# Designing a minibinder for a TACK group peptidase A2 domain-containing protein

The target is a peptidase A2 domain-containing protein from the TACK group.

Target sequence: MKCTLELADEYEYLKEDYVEPYPVVSIRLHRRELKGVIAVNALVDTGFDGALILSRSLGDYISRYVEPDGFEELDAAWIGIPCDVYVVNVQIDGRWFRVKSYLPRAGDLGTIVGRILLNKVYICLRGPERKLYFAKTPPSKSRR

Starting binder: MLKDIKKIVEIALEQFPEDDDDENVVNSLKFEFEGEEYELLAFREKDDEGNVYIVIVIIPPDGDVVVITIRLN

All structures and outcomes here are computed predictions, and none was measured.

## Round 1

The binder's Ser28 changes to Thr, Glu45 to Lys and Asp64 to Phe. Ser28 rests against target Trp96, Glu45 forms salt bridges with target Arg32 and Arg98, and Asp64 touches target Lys35.

Predicted binding is much weaker, so the start remains the running best. No reliable pose emerges. Lysine between arginines may be repelled, but its effect cannot be separated from the others.

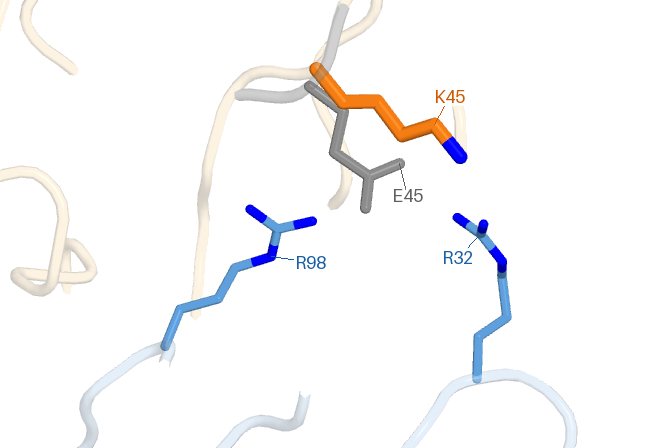
Glu45 to Lys near target Arg32 and Arg98, with the old side chain gray, the new one orange and target residues blue. Here and below, any dashes link polar atoms that lie close in one sampled model; the text follows the consensus of the predictions, so the two can differ.

## Round 2

Thr69, on the binder's fourth strand and without steady target contact, changes to Asp.

The modelled interface improves, making this the running best. Asp69 forms a salt bridge with target Arg32, and binder Val67 now lies against that arginine. The added negative charge probably complements this basic patch.

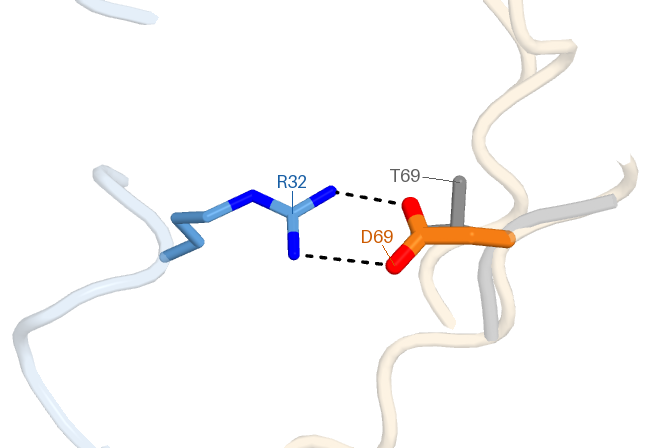
Thr69 to Asp, with target Arg32.

## Round 3

Arg44 changes to Gln, Val55 to Tyr and Val57 to Tyr. Arg44 has no lasting target contact; on the third strand, Val55 grazes target Arg32 and Val57 meets target His30.

The modelled interaction gets weaker, and the variant is dropped. Tyr57 touches target His30 and Arg32, while binder Glu45 and Asp69 lose their salt bridges to Arg32. The bulky ring may crowd the arginine away from its partners.

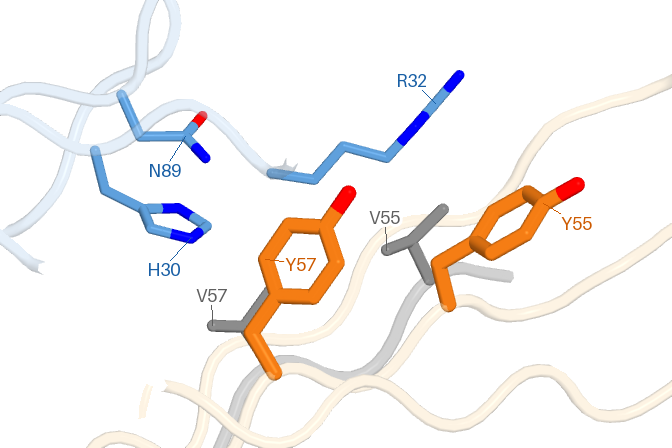
Val57 to Tyr and Val55 to Tyr, with target His30, Arg32 and Asn89.

## Round 4

Along the second strand, Glu39 changes to Arg, Phe43 to Tyr and Glu45 to Asp. Glu39 pairs with target Arg28 and hydrogen-bonds to target Gln91, Phe43 lies against target Asn89 and Arg98, and Glu45 bridges target Arg32 and Arg98.

The set is predicted to be deleterious and is discarded. Arg39 only leans on target Trp96, Tyr43 keeps only target Arg98, and the shorter Asp45 misses target Arg32. Lost charge pairing is a likely cost.

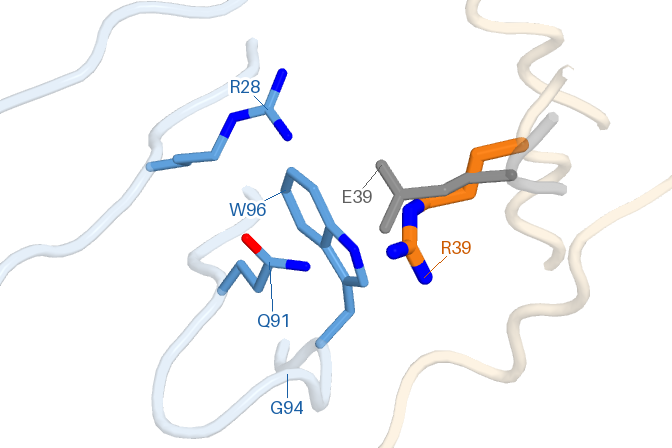
Glu39 to Arg, with target Arg28, Gln91, Gly94 and Trp96.

## Round 5

Arg44 changes to Leu, Glu45 to Leu, Val55 to Lys and Val65 to Ile. Arg44 is free of the target, Glu45 bridges target Arg32 and Arg98, and Val55 skims Arg32. Val65 contacts target His30, Lys35 and Gly36, with a backbone hydrogen bond to Lys35.

The modelled interface deteriorates sharply, leaving the running best unchanged. No dependable pose is found. Removing an acid and adding lysine beside target Arg32 may together spoil the charge match.

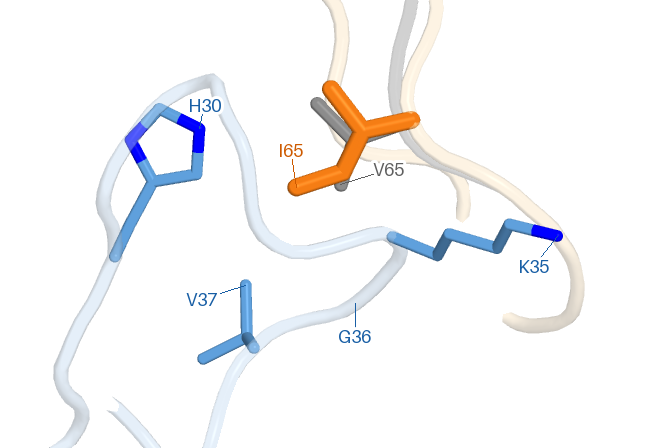
Val65 to Ile, with target His30, Lys35, Gly36 and Val37.

## Round 6

Lys30, which only brushes target Gln91 from the binder's first strand, changes to Thr.

The substitution is predicted to be neutral and is not kept. Thr30 makes no steady target contact, suggesting that the original one matters little.

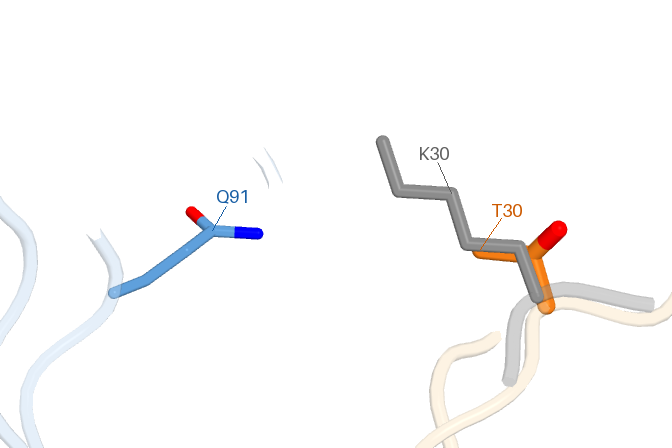
Lys30 to Thr, with target Gln91.

## Round 7

Asp22 changes to Thr, Leu41 to Met and Asp69 to Asn. Asp22 and Asp69 form salt bridges with target Lys120 and Arg32, respectively, and Leu41 sits against target Trp96.

Predicted binding is weaker, and the running best stands. Met41 additionally reaches target His30 and Asn89, but Thr22 merely touches Lys120 and Asn69 offers Arg32 only a hydrogen bond. The lost charges, perhaps especially at 69, seem to outweigh the extra packing.

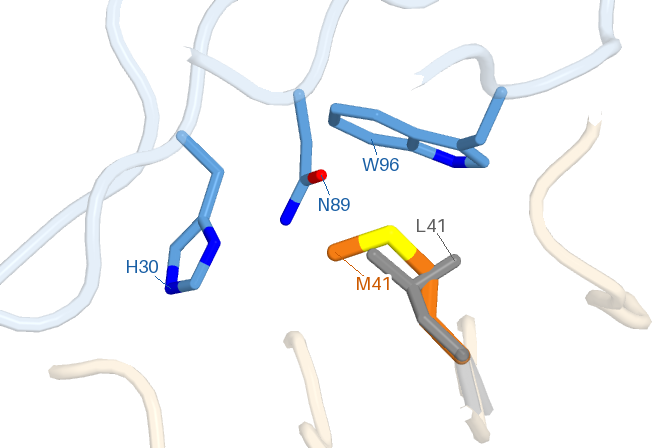
Leu41 to Met, with target His30, Asn89 and Trp96.

## Round 8

Loop residue Asn24 changes to Asp. It hydrogen-bonds to the backbone of target Arg98 and touches target Val99.

The modelled interaction is essentially unchanged, so Asn stays. Asp24 keeps the backbone-to-backbone bond and gains a salt bridge with target Lys120. Losing the other Arg98 bond and the Val99 contact may cancel that gain.

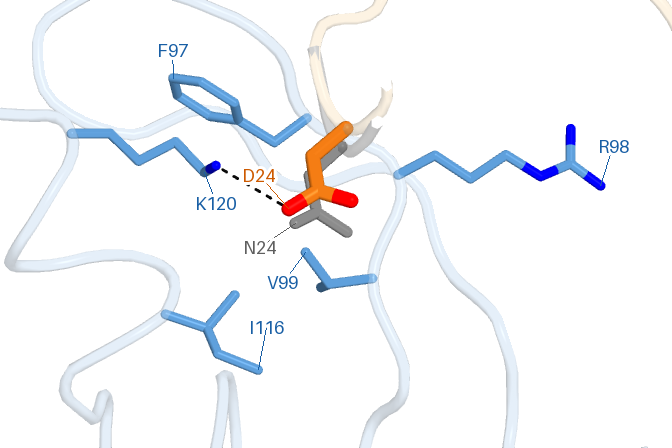
Asn24 to Asp, with target Phe97, Arg98, Val99, Ile116 and Lys120.

## Round 9

Glu36 changes to Lys, Phe43 to Tyr and Val65 to Thr. Glu36 has no steady target contact, Phe43 meets target Asn89 and Arg98, and Val65 lies against target His30, Lys35 and Gly36, bonding to the Lys35 backbone.

Predicted binding is stronger, and all three are carried forward. Tyr43 stays on target Arg98, while Thr65 adds a hydrogen bond to the backbone of target Lys35. A hydroxyl plausibly suits this loop's exposed backbone, though its contribution is not isolated.

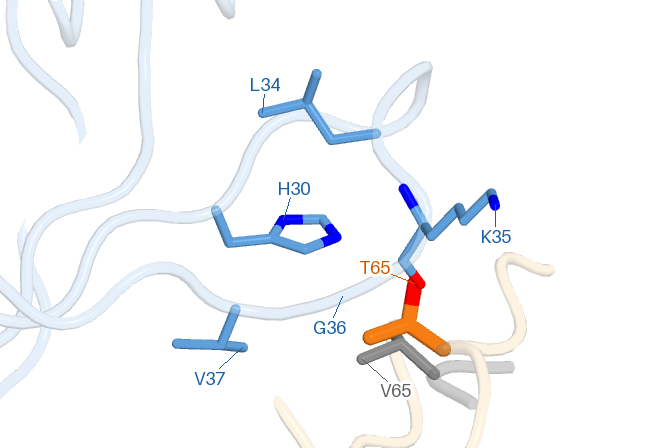
Val65 to Thr, with target His30, Leu34, Lys35, Gly36 and Val37.

## Round 10

Ile5 changes to Ala, Asn24 to Leu and Asp48 to Glu. Only Asn24 engages the target, touching Phe97 and Val99 and bonding to the Arg98 backbone.

The modelled interface holds about level, and the set is not adopted. Leu24 retains the backbone-to-backbone bond with target Arg98, which may matter more than the side chain.

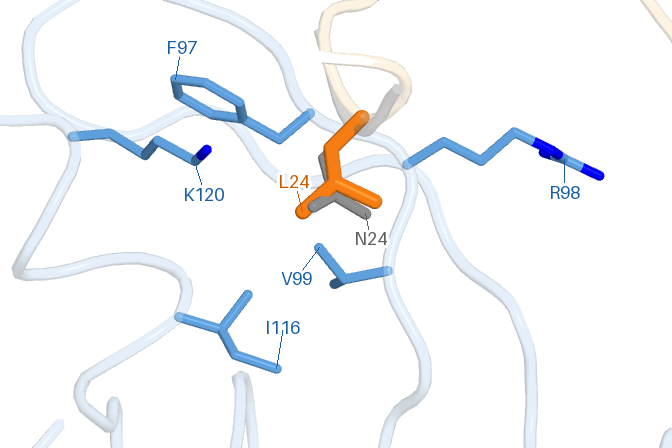
Asn24 to Leu, with target Phe97, Arg98, Val99, Ile116 and Lys120.

## Round 11

Asp22 changes to Ser, Asn24 to Leu and Glu45 to Arg. Asp22 pairs with target Lys120, Asn24 bonds to the backbone of target Arg98, and Glu45 bridges target Arg32 and Arg98.

Predicted binding is about the same, so the running best is retained. The salt bridges vanish, and Arg45 sits near the like-charged target Arg32. The binder's loop shifts: Leu24 meets target Val87 and Val99, Glu23 bonds to target Arg98, and Val26 loses its backbone bond to target Trp96. This rearrangement may compensate, but the contacts do not fully explain the tolerance.

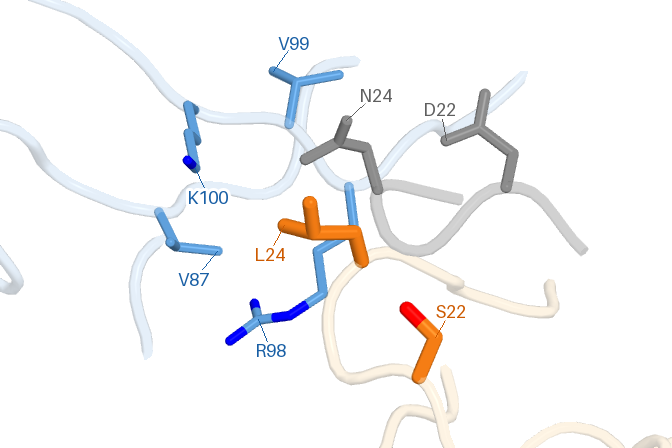
Asn24 to Leu and Asp22 to Ser, with the old binder laid onto the new pose near target Val87, Arg98, Val99 and Lys100.

## Round 12

Val26 changes to Ala. This loop residue nestles against target Trp96, Phe97 and Arg98 and forms a backbone hydrogen bond with Trp96.

The modelled interaction gets weaker, so Val is kept. Ala26 preserves the bond but no longer reaches target Arg98. Valine's branched side chain probably fills this spot better.

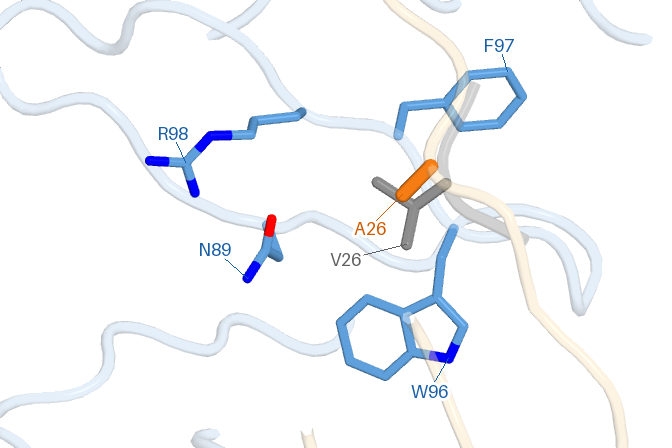
Val26 to Ala, with target Asn89, Trp96, Phe97 and Arg98.

## Round 13

Lys6 in the helix changes to Asp, Phe31 on the first strand to Leu, and Ile54 on the third to Leu. None has steady target contact.

The modelled interface improves greatly, giving a new running best. The new residues also stay clear of the target, although binder Glu39 now rests against target Trp96. Contacts hardly explain the gain; altered packing within the binder or a more negative overall charge might contribute.

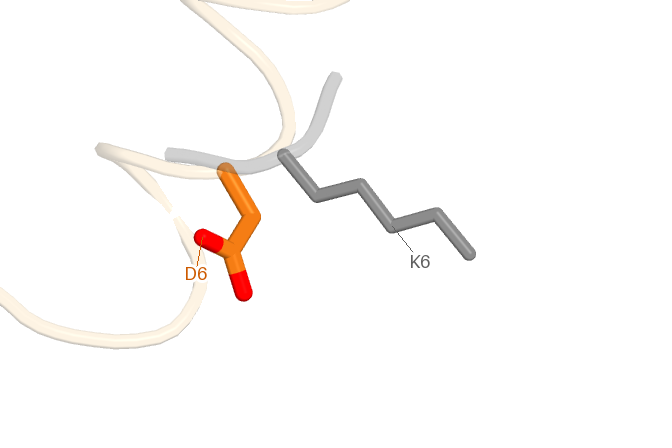
Lys6 to Asp, with no target residue close enough to be drawn.

## Round 14

Asn24 changes to Leu, Pro60 to Glu, Thr65 to Ser and Val66 to Thr. Asn24 bonds to the backbone of target Arg98, and Thr65 to that of target Lys35. Pro60 and Val66 lack steady target contacts.

The combination is predicted to be beneficial and becomes the running best. Leu24 and Ser65 keep their backbone-to-backbone bonds, and Ser65 now also hydrogen-bonds to target His30 and the Gly36 backbone. Binder Gly63 gains a backbone bond with target Val37. The smaller serine and the loss of proline may let the fourth strand settle against the target loop.

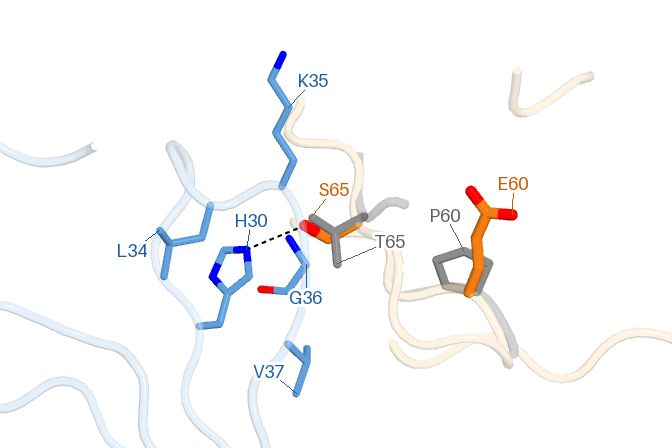
Thr65 to Ser and Pro60 to Glu, with target His30, Leu34, Lys35, Gly36 and Val37.

## Round 15

Glu39 changes to Trp, Tyr43 to Trp and Glu45 to Asp. Glu39 engages target Arg28, Gln91 and Trp96, Tyr43 lies on target Arg98, and Glu45 bridges target Arg32 and Arg98.

Predicted binding is far weaker, and the variant is abandoned. Trp39 touches only target Trp96, Trp43 adds target Asn89, and Asp45 again misses target Arg32. Binder Ser65 also loses its bonds to the target loop's backbone. Aromatic bulk appears a poor replacement for these polar links.

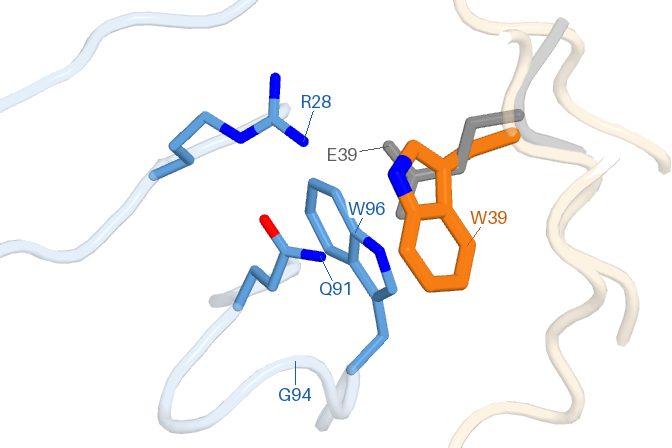
Glu39 to Trp, with target Arg28, Gln91, Gly94 and Trp96.

## Round 16

Glu45 changes to Tyr, Gly63 to Asn, Asp64 to Trp and Asp69 to Glu. Glu45 and Asp69 pair with target Arg32, and Glu45 also with target Arg98. Gly63 bonds to the backbone of target Val37, while Asp64 grazes target Lys35 and Gly36.

The modelled interface deteriorates, so none is kept. Asn63 adds a hydrogen bond to target Arg28, Trp64 leans on target Lys35, and Glu69 preserves its salt bridge. Tyr45 hydrogen-bonds to target Arg32 but cannot form salt bridges, which may offset the additions.

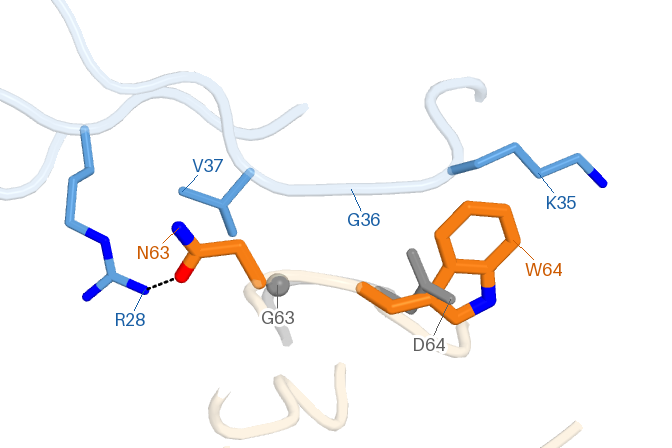
Gly63 to Asn and Asp64 to Trp, with target Arg28, Lys35, Gly36 and Val37.

## Round 17

Leu24 changes to Ala, Val25 to Ile, Tyr43 to Arg and Ile59 to Phe. Leu24 and Tyr43 contact target Arg98, Val25 meets target Phe97, and Ile59 touches target Val37 and Trp96.

The modelled interaction gets much weaker, and the running best holds. Ala24 and Ile25 keep their contacts, but Arg43 puts positive charge beside target Arg98, and Phe59 extends to target His30. Binder Glu45 loses target Arg32, and Gly63 loses target Val37. Repulsion and crowding may both contribute.

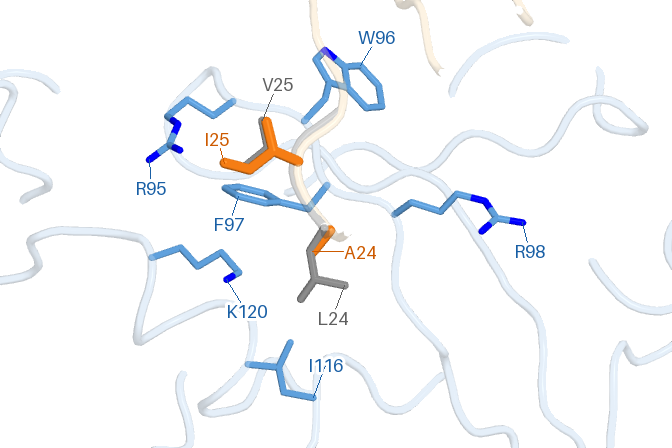
Leu24 to Ala and Val25 to Ile, with target Arg95, Trp96, Phe97, Arg98, Ile116 and Lys120.

## Round 18

Glu39 alone changes to Arg. It forms a salt bridge with target Arg28 and hydrogen bonds with target Gln91 and Trp96.

This is predicted to be strongly deleterious, and Glu stays. No trustworthy pose results. The reversal probably turns attraction to target Arg28 into repulsion, consistent with round 4.

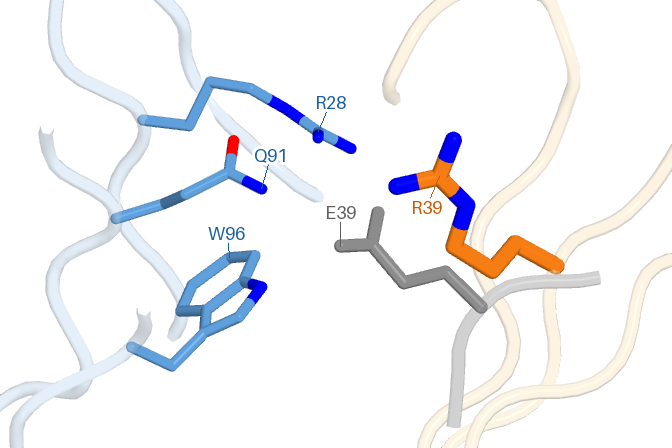
Glu39 to Arg, with the variant laid onto the earlier design's pose near target Arg28, Gln91 and Trp96.

## Round 19

Ser65 changes to Asn. The serine hydrogen-bonds to target His30 and the backbones of target Lys35 and Gly36.

Predicted binding is much weaker, so Ser is retained. Asn65 keeps His30 but switches to the backbones of target Arg32 and Leu34. Binder Gly63 loses target Val37, Ile59 loses target Trp96, and Glu39 loses target Gln91. The longer side chain seems to shift the binder out of alignment.

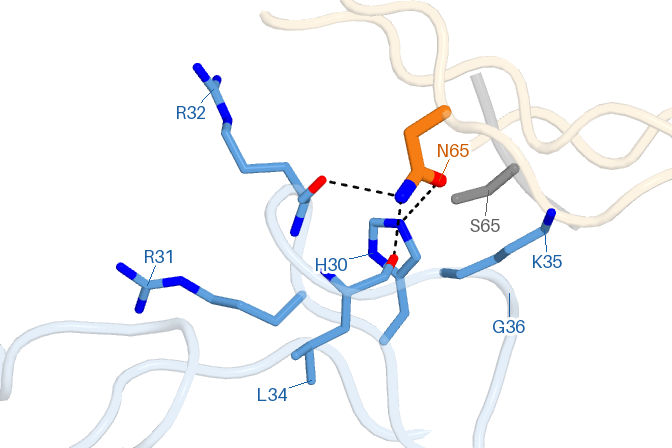
Ser65 to Asn, with target His30, Arg31, Arg32, Leu34, Lys35 and Gly36.

## The final design

The overall best comes from round 14 and combines the substitutions kept in rounds 2, 9, 13 and 14. Its interface is confidently modelled, and predicted binding is far stronger than at the start.

Final binder: MLKDIDKIVEIALEQFPEDDDDELVVNSLKLEFEGKEYELLAYREKDDEGNVYLVIVIIEPDGDSTVIDIRLN

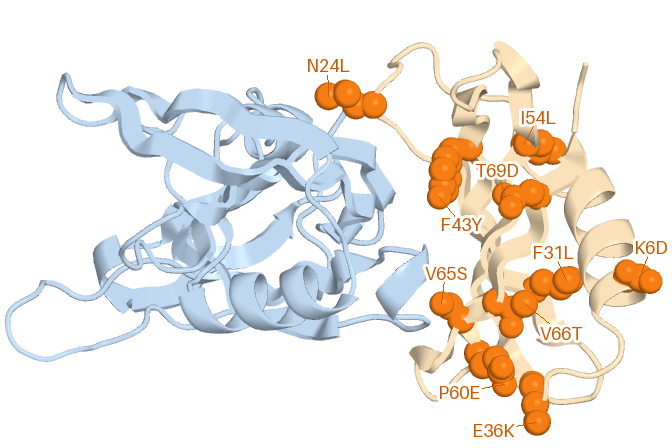
The whole final complex, with the target pale blue, the binder pale orange and side chains that differ from the start as orange spheres.

## What this target wants

The predictions favor acids facing the target's arginines: binder Glu39 at Arg28, Asp69 at Arg32, and Glu45 spanning Arg32 and Arg98. Evidence is clearest for 39 and 69, since one rearranged variant tolerates losing both Glu45 and Asp22, the partner of target Lys120.

They also favor moderately sized hydrophobic residues, with binder Val26, Leu41 and Ile59 around target Trp96, Val25 on target Phe97 and Val57 on target His30. Binder Tyr43 lays an aromatic ring against target Arg98. Backbone hydrogen bonds from binder positions 24, 26, 63 and 65 secure the edges; position 24 accepts varied side chains, whereas 65 does best with a small hydroxyl-bearing one.

The models argue against Arg at 39, Ala at 26 and Asn at 65. Less certainly, because they appear only in combinations, Arg at 43, Asp at 45 and large rings at 39, 57 or 59 are also disfavored.